Target, the quinol monooxygenase YgiN from Propionivibrio: MIYVLARARVRPGCMPLALDCYRQLVPQVLAAEPGCLAYEPTADLDQGLANQEHAPDEILVVEQWRSLDDFHRHLQMPHCLAFRQQIKPYLSAGITVRILQGRLLPCHFPEESHASG

Starting nanobody, numbered sequentially like the target: QVQLQESGGGLVQAGGSLRLSCAASGSISKFSELDWDRQAPGKQRELVATILSPDIILYADSVKGRFTISRDNAKNTVYLQMNSLKPEDTAVYYCNAMYVRSFRDVTEYWGQGTQVTVSS

Predicted starting complex, target first:
């Protein structure tokens, strides 16, 4: 299981257009890619915290994939190429990614783990 | 700072071929993405071909099977081989590259463009 953060920096005035590109992409990813466990475009929510980082012109997609191979296949899907063509005029820079792995192993609790000893 | 310069454009008859070159002033081996885009008069710029990684190369449907993007790291050059050209391929073609230092530190480079004109 892996996580991906995909950062899209949006040109001034283009946020509604960039979000429309994601609105079209997300259903196609979720419908066609069984290895996708989560695929959610997000934007800044300013709460005024002293340690809060601000990136008001960014869309950050929070993704979860069953495997790295599933993510690599994702990058080659026709709907992803179509998305890249559609969104590129609205971005001020190319999309960057972080590919992340959990460092605390998954905790699995058997359904009948409550046997008192 | 890296500079990109396209060459190889020109006038060609339909069915003909051209090879575009994009020469970089520095090493291209570190670029995370290498693209060719085009813009026809009165149209939005569109992505034509991209190298996302050594193993992932993508093409717009309109050029798939006719165009081939490639790179020569020793010559710091990106190529676009364009075969079976059609009048609708007429556009200014731009080379574009992305250098990623970190998730939040990315630089994008663009060439000045080279005109391709395909006559019927």
């Amino acid at each position: 299981m892996i996580y991906v953060l995909a950062r899209a920096r949006v040109r001034p005035g283009c946020m509604p257009l960039a979000l429309d590109c994601y609105r079209q992409l997300v259903p196609q990813v979720l419908a066609a890619e069984p290895g996708c466990l989560a695929y959610e475009p997000t934007a800044d929510l300013d709460q005024g915290l002293a340690n809060q980082e601000h990136a008001p012109d960014e869309i950050l997609v929070v993704e979860q994939w069953r495997s790295l191979d599933d993510f690599h296949r994702h990058l080659q899907m026709p709907h992803c190429l179509a998305f890249r063509q559609q969104i590129k005029p609205y971005l001020s820079a190319g999309i960057t990614v972080r590919i992340l792995q959990g460092r605390l192993l998954p905790c699995h609790f058997p359904e009948e783990s409550h046997a008192s000893g | 700072q890296v500079q990109l310069q396209e060459s190889g454009g020109g006038l060609v008859q339909a069915g003909g071929s051209l090879r575009l070159s994009c020469a970089a002033s520095g090493s291209i081996s570190k670029f995370s993405e290498l693209d060719w885009d085009r813009q026809a008069p009165g149209k939005q710029r569109e992505l034509v071909a991209t190298i996302l990684s050594p193993d992932i190369i993508l093409y717009a449907d309109s050029v798939k099977g006719r165009f081939t993007i490639s790179r020569d790291n020793a010559k710091n050059t990106v190529y676009l081989q364009m075969n079976s050209l059609k009048p609708e391929d007429t556009a200014v073609y731009y080379c574009n590259a992305m250098y990623v230092r970190s998730f939040r530190d990315v630089t994008e480079y663009w060439g000045q463009g080279t005109q391709v004109t395909v006559s019927s």

All structures and outcomes were computed, so the rankings describe the quality of predicted interfaces and rest on no experiment.

## Round 1

Glycine in place of the binder's Leu52 (CDR2), together with aspartate in place of Asn96 (CDR3), ranked far lower than the starting design, which remained the template. Leu52 had rested against target Arg84, and Asn96 had only grazed target Lys88. The variant could not be placed reliably on the target. Glycine removed the side chain that met Arg84 and may have loosened the loop, but this round did not separate the two mutations.

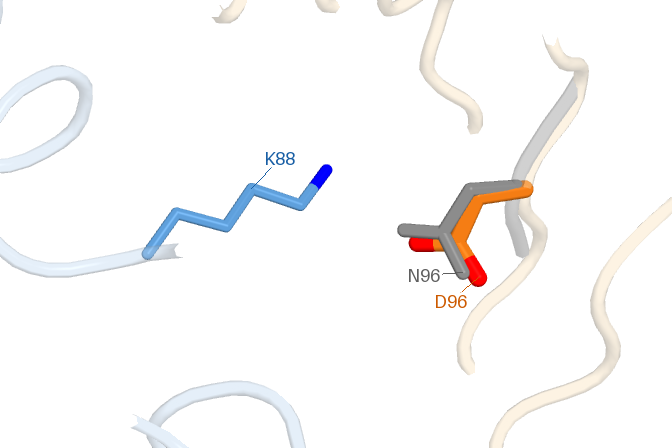
Aspartate in place of Asn96 near target Lys88, overlaid on the template's pose, with the old side chain in gray, the new one in orange and target residues in blue. The close-ups each come from a single predicted structure, whose polar contacts are dashed; some don't hold up in repeat predictions, and the text doesn't count them.

## Round 2

Alanine in place of Val100 and serine in place of Glu108, both in the binder's CDR3, were predicted to be beneficial, and the variant became the template. Val100 had packed against target Thr96, which alanine only brushed. Glu108 had lain against target Ala93 and hydrogen-bonded to the backbone of target Gly94, whereas serine held no steady contact. Both positions thus lost interactions, so the contacts did not explain the gain, and neither mutation could be credited alone.

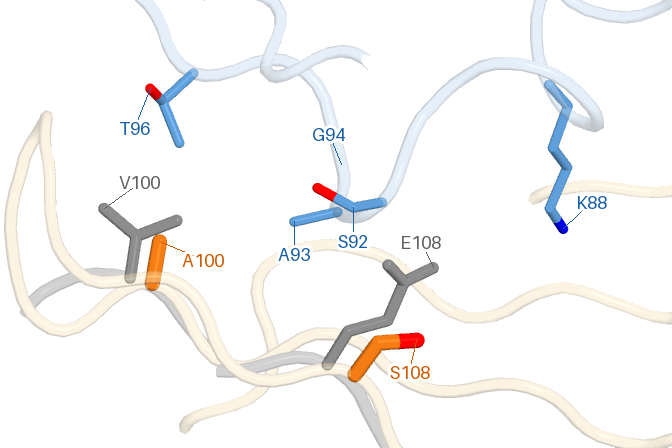
Alanine in place of Val100 and serine in place of Glu108, with target Lys88, Ser92, Ala93, Gly94 and Thr96.

## Round 3

Aspartate in place of the binder's Asn96, this time alone, ranked lower and was not kept. The template's hydrogen bond from Asn96 to target Lys88 became a salt bridge, and binder Met98 gained packing against target Ile95 and Thr96. However, binder Asp35 and Asp37 had paired with Lys88 from the outset. A further carboxylate may have crowded negative charge around one lysine, costing more in repulsion and lost hydration than the new bridge returned.

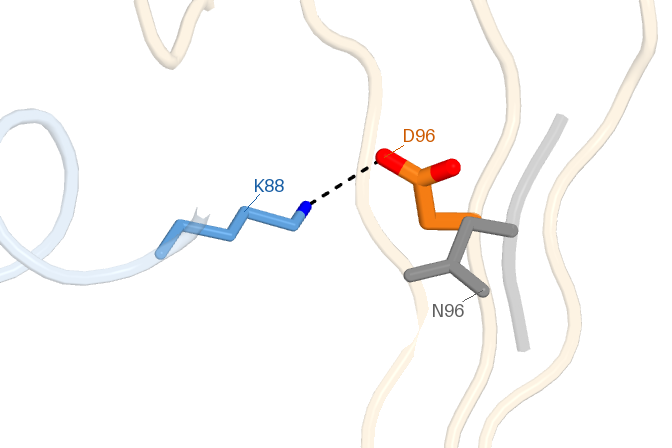
Aspartate in place of Asn96, beside target Lys88.

## Round 4

With histidine in place of Tyr59 in CDR2, the binder ranked higher, and the mutation was carried forward. Tyrosine and histidine alike made only glancing contact with target Leu81, which left the improvement unexplained by the contacts. The smaller ring may have acted indirectly, perhaps on the seating of the neighbouring binder residue Leu58.

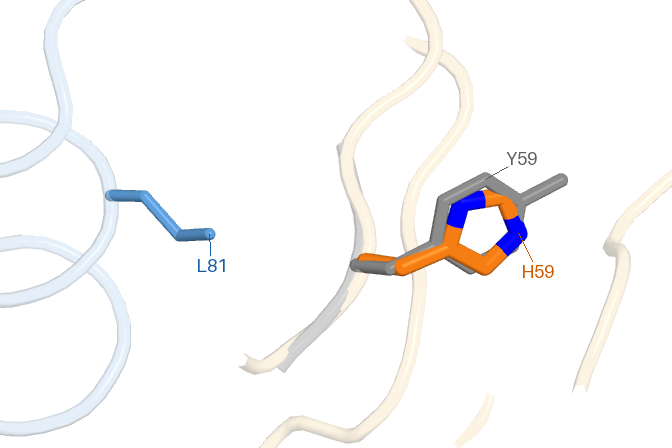
Histidine in place of Tyr59, near target Leu81.

## Round 5

Valine in place of the binder's Leu58 (CDR2) and isoleucine in place of Val106 (CDR3) were together predicted to be strongly deleterious, leaving the template unchanged. Leu58 had packed against Gln76 and Leu81 on the target's helical surface, and Val106 against target Ala93 and Thr96. No dependable binding mode emerged for the variant. Both mutations preserved hydrophobic character, suggesting a problem of shape: the shorter, beta-branched valine might have fallen short of the helices, although this round alone could not assign the cause.

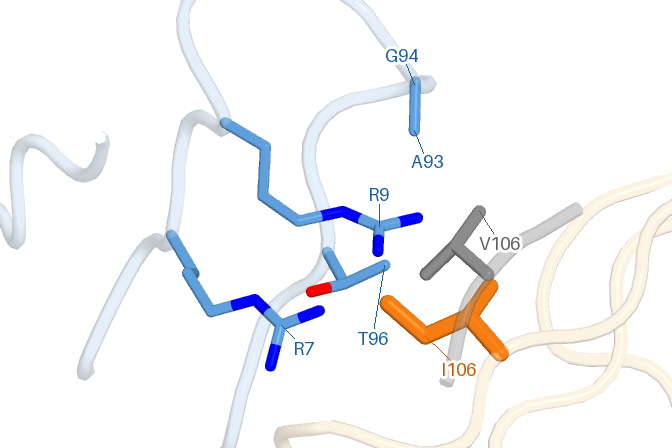
Isoleucine in place of Val106, with target Arg7, Arg9, Ala93, Gly94 and Thr96.

## Round 6

Arginine in place of Phe103 in the binder's CDR3 ranked far lower and was discarded. The phenyl ring had nestled among Leu5, Arg7, Leu60, Thr96, Val97 and Arg98 on the target's strands, and a backbone hydrogen bond had tied the residue to Thr96. The variant's position was too uncertain for contacts to be assigned. Arginine was probably a poor match for a patch that combined nonpolar side chains with positive charges of its own.

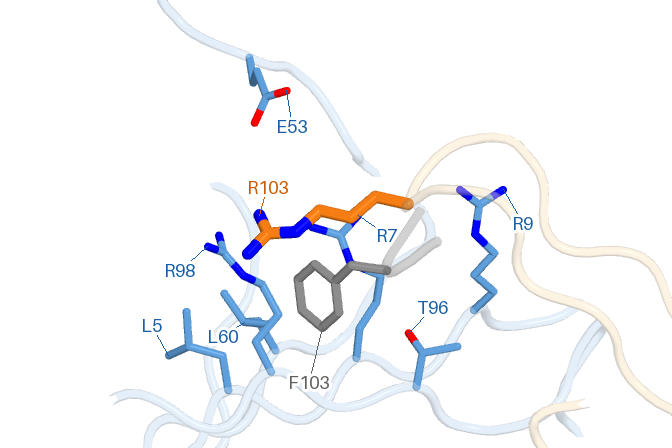
Arginine in place of Phe103, among target Leu5, Arg7, Leu60, Thr96 and Arg98.

## Round 7

Asparagine in place of the binder's Asp35 (CDR1) was predicted to be strongly deleterious, and the template stood. Aspartate had formed a salt bridge with target Lys88, while the variant yielded no trustworthy complex. Because asparagine is nearly the same size and shape but uncharged, the result pointed to the negative charge as the important property at this position.

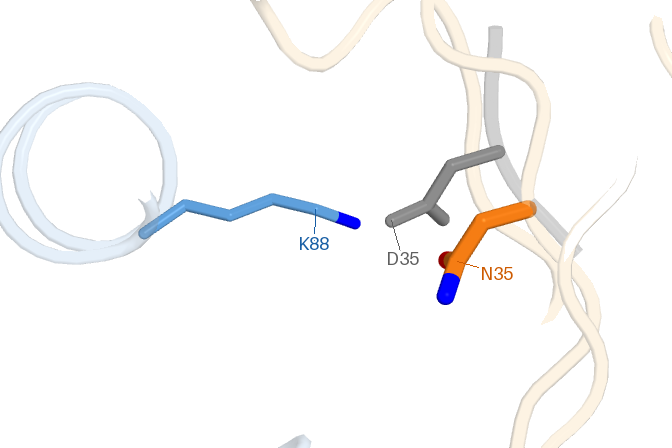
Asparagine in place of Asp35, beside target Lys88.

## Round 8

A binder carrying asparagine in place of His59 (CDR2) and arginine in place of Ser102 (CDR3) ranked far lower, and neither mutation was retained. His59 had only skimmed target Leu81, as had Ser102 target Thr96, yet the variant had no well-defined placement. Such marginal contacts did not account for so large a drop. The arginine may have brought bulk and positive charge too near the target's arginine-bearing strands, but an effect of losing His59 could not be excluded.

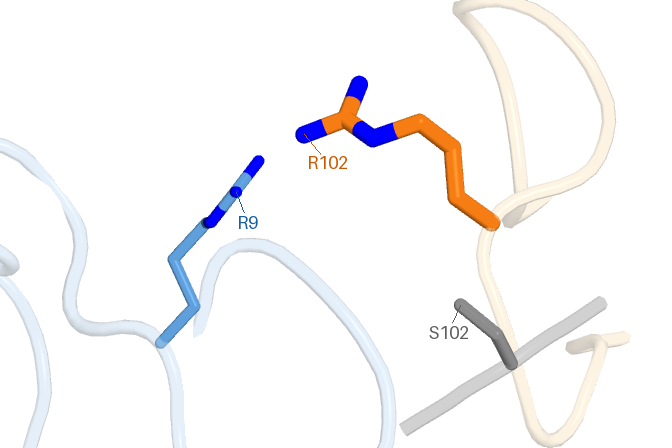
Arginine in place of Ser102 near target Arg9, overlaid on the template's pose.

## Round 9

Phenylalanine in place of the binder's Asp35 ranked far lower than the template and was dropped. The aromatic ring could not reproduce the salt bridge to target Lys88, and no reliable complex was modelled. Its bulk may have added a clash, although round 7 suggested that removing the charge was already enough.

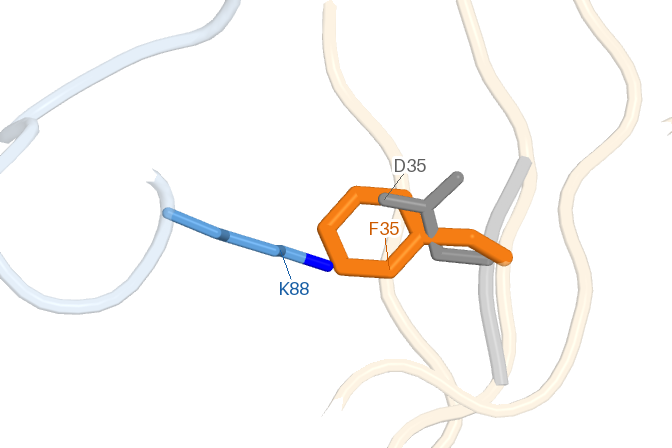
Phenylalanine in place of Asp35 near target Lys88, overlaid on the template's pose.

## Round 10

Phenylalanine in place of Asn96 and lysine in place of Val106, both in the binder's CDR3, were predicted to be strongly deleterious and were not adopted. Asn96 had hydrogen-bonded to target Lys88, and Val106 had sat against target Ala93 and Thr96. The variant's binding mode was unresolved. Either mutation could have been responsible, since one put a large nonpolar ring at a polar contact and the other put a long, charged side chain at a small packing site.

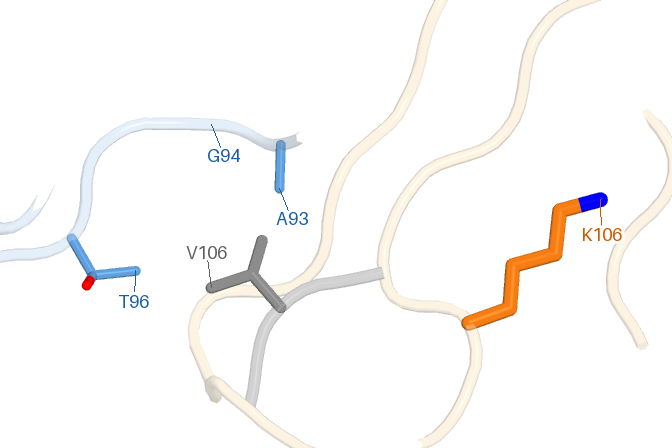
Lysine in place of Val106 near target Ala93, Gly94 and Thr96, overlaid on the template's pose.

## Round 11

With glutamate in place of Phe103, the binder ranked far lower, so the template kept its phenylalanine. The ring had covered the target's strand surface around Leu5, Leu60 and Val97, and without it no credible arrangement was found. A negative charge might have seemed suited to target Arg7 and Arg98, but both signs of charge had now fared badly here. The likeliest shared cause was the loss of broad nonpolar packing.

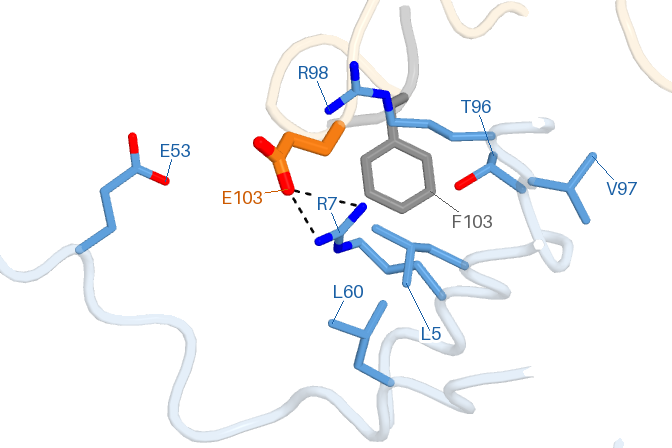
Glutamate in place of Phe103, among target Leu5, Arg7, Leu60, Thr96, Val97 and Arg98.

## Round 12

Asparagine in place of the binder's Arg104 (CDR3) was predicted to be deleterious and was set aside. Arginine had packed against target Arg7 and Glu53 and formed a salt bridge with Glu53, while lying close to the like charge of Arg7. Asparagine made only a backbone hydrogen bond to target Arg9. The salt bridge and packing of the long side chain apparently outweighed any repulsion from Arg7.

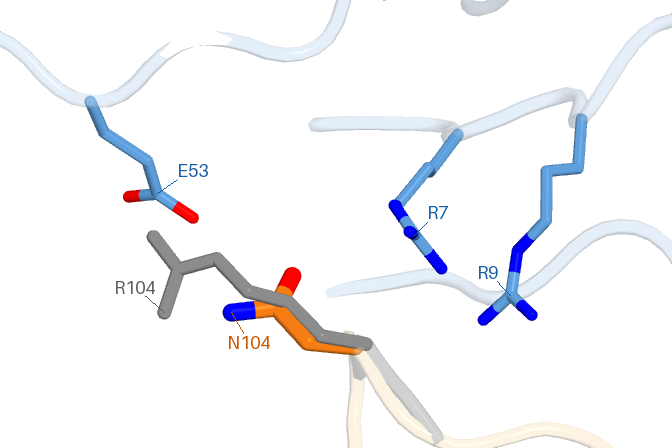
Asparagine in place of Arg104, with target Arg7, Arg9 and Glu53.

## Round 13

Arginine in place of the binder's Asp35, combined with asparagine in place of His59, ranked far lower, and the template was retained. Asp35 had paired with target Lys88, whereas His59 had scarcely reached target Leu81. The variant could not be positioned with confidence. Reversing the charge beside Lys88 was the more probable cause, in line with the other replacements of Asp35, but asparagine at position 59 had not been tested alone.

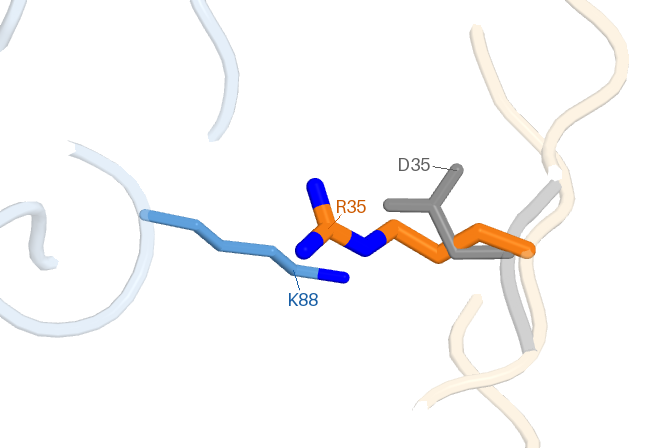
Arginine in place of Asp35 near target Lys88, overlaid on the template's pose.

## Round 14

Asparagine in place of the binder's Met98 (CDR3) was predicted to be beneficial and entered the template. Methionine had simply rested on Gly94 in a target loop. Asparagine kept that packing and added a hydrogen bond to the Gly94 backbone, and binder Ser108 now settled against target Ala93. Since glycine has no side chain to shield its backbone, a short amide plausibly suited this spot better than a long, flexible thioether.

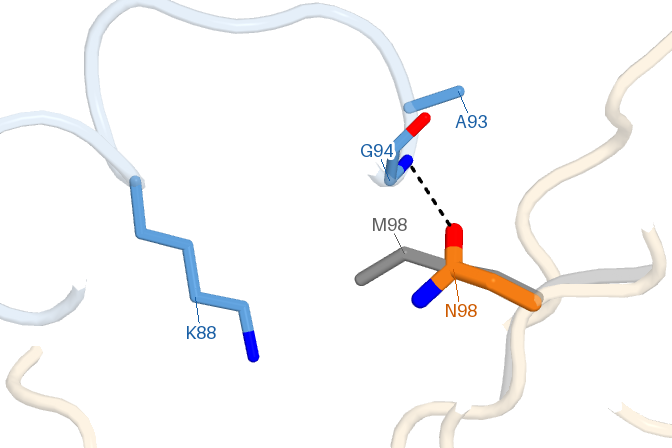
Asparagine in place of Met98, with target Lys88, Ala93 and Gly94.

## Round 15

Lysine in place of Ser108 in the binder's CDR3 ranked far lower and was rejected. Serine had packed against target Ala93, whereas lysine lost that contact and lay near the like charge of target Lys88. Elsewhere, binder Asp37 no longer packed against Lys88, binder Leu47 lost its contact with target Arg84, and binder Arg104 was no longer close to target Arg7. Repulsion from Lys88 may therefore have shifted the wider interface.

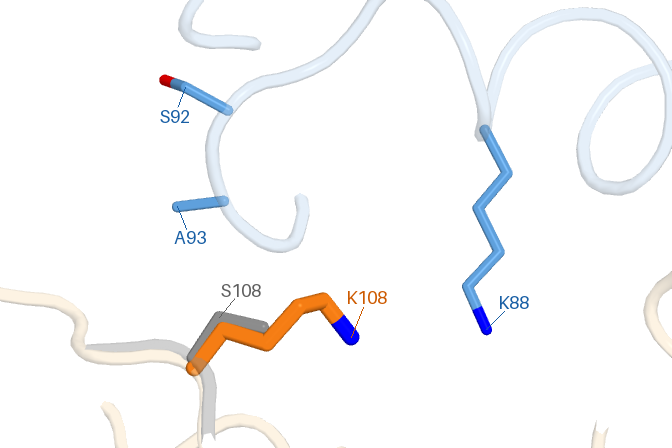
Lysine in place of Ser108, with target Lys88, Ser92 and Ala93.

## Round 16

On its own, isoleucine in place of the binder's Val106 was predicted to be neutral, and the template kept valine. Isoleucine preserved the packing against target Ala93 and Thr96, extended it to Gly94 and made a backbone hydrogen bond to target Arg9, without evident benefit. This tolerance suggested that valine in place of Leu58 had driven the drop in round 5, although the template had since changed at position 98.

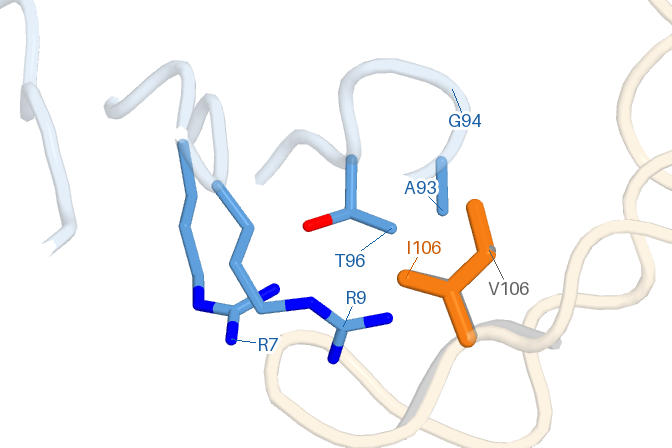
Isoleucine in place of Val106, with target Arg7, Arg9, Ala93, Gly94 and Thr96.

## Final design and target preferences

The best design overall was the template established in round 14: QVQLQESGGGLVQAGGSLRLSCAASGSISKFSELDWDRQAPGKQRELVATILSPDIILHADSVKGRFTISRDNAKNTVYLQMNSLKPEDTAVYYCNANYARSFRDVTSYWGQGTQVTVSS

It ranked far higher than the starting nanobody, and its interface was predicted with confidence. It carried histidine in place of Tyr59, asparagine in place of Met98, alanine in place of Val100 and serine in place of Glu108.

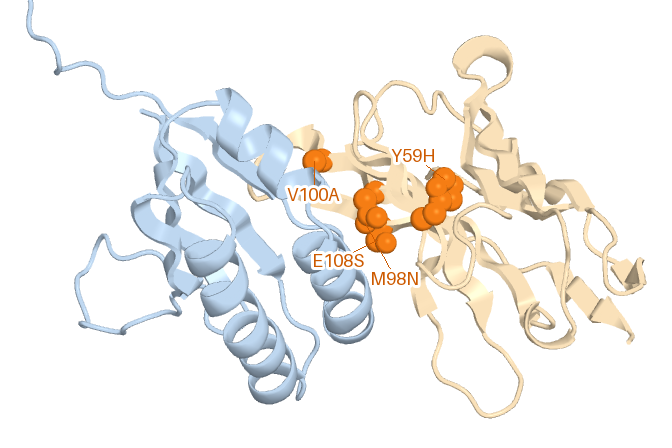
The final complex, with the target in pale blue, the binder in pale orange and the side chains that differ from the start as orange spheres.

The predictions favored a binder built around two anchors. One was an acidic site for target Lys88, in which binder Asp35 and framework Asp37 formed salt bridges, neutral Asn96 supplied a hydrogen bond and framework Trp110 provided packing. The other was the nonpolar ring of binder Phe103 on the target's strands, supported by the long, positive Arg104 reaching target Glu53 and Glu58.

Around these anchors, the binder's aliphatic Leu47, Leu52, Ile56 and Leu58 covered the target's helices, although none was mutated in isolation. The target's Ala93 and Gly94 loop was best matched by a hydrogen-bonding amide at binder position 98 and by valine or isoleucine at 106. Small residues at 100 and 108 were favored as a pair, and histidine at 59 was favored for reasons the contacts did not reveal.

The predictions disfavored removing the binder's negative charge at 35, placing either charge at 103, exchanging Arg104 for a short amide, and adding aspartate at 96 or lysine at 108 beside target Lys88. Shortening Leu52 or Leu58 and introducing positive charge at 102 or 106 also appeared risky, but only on the evidence of paired mutations.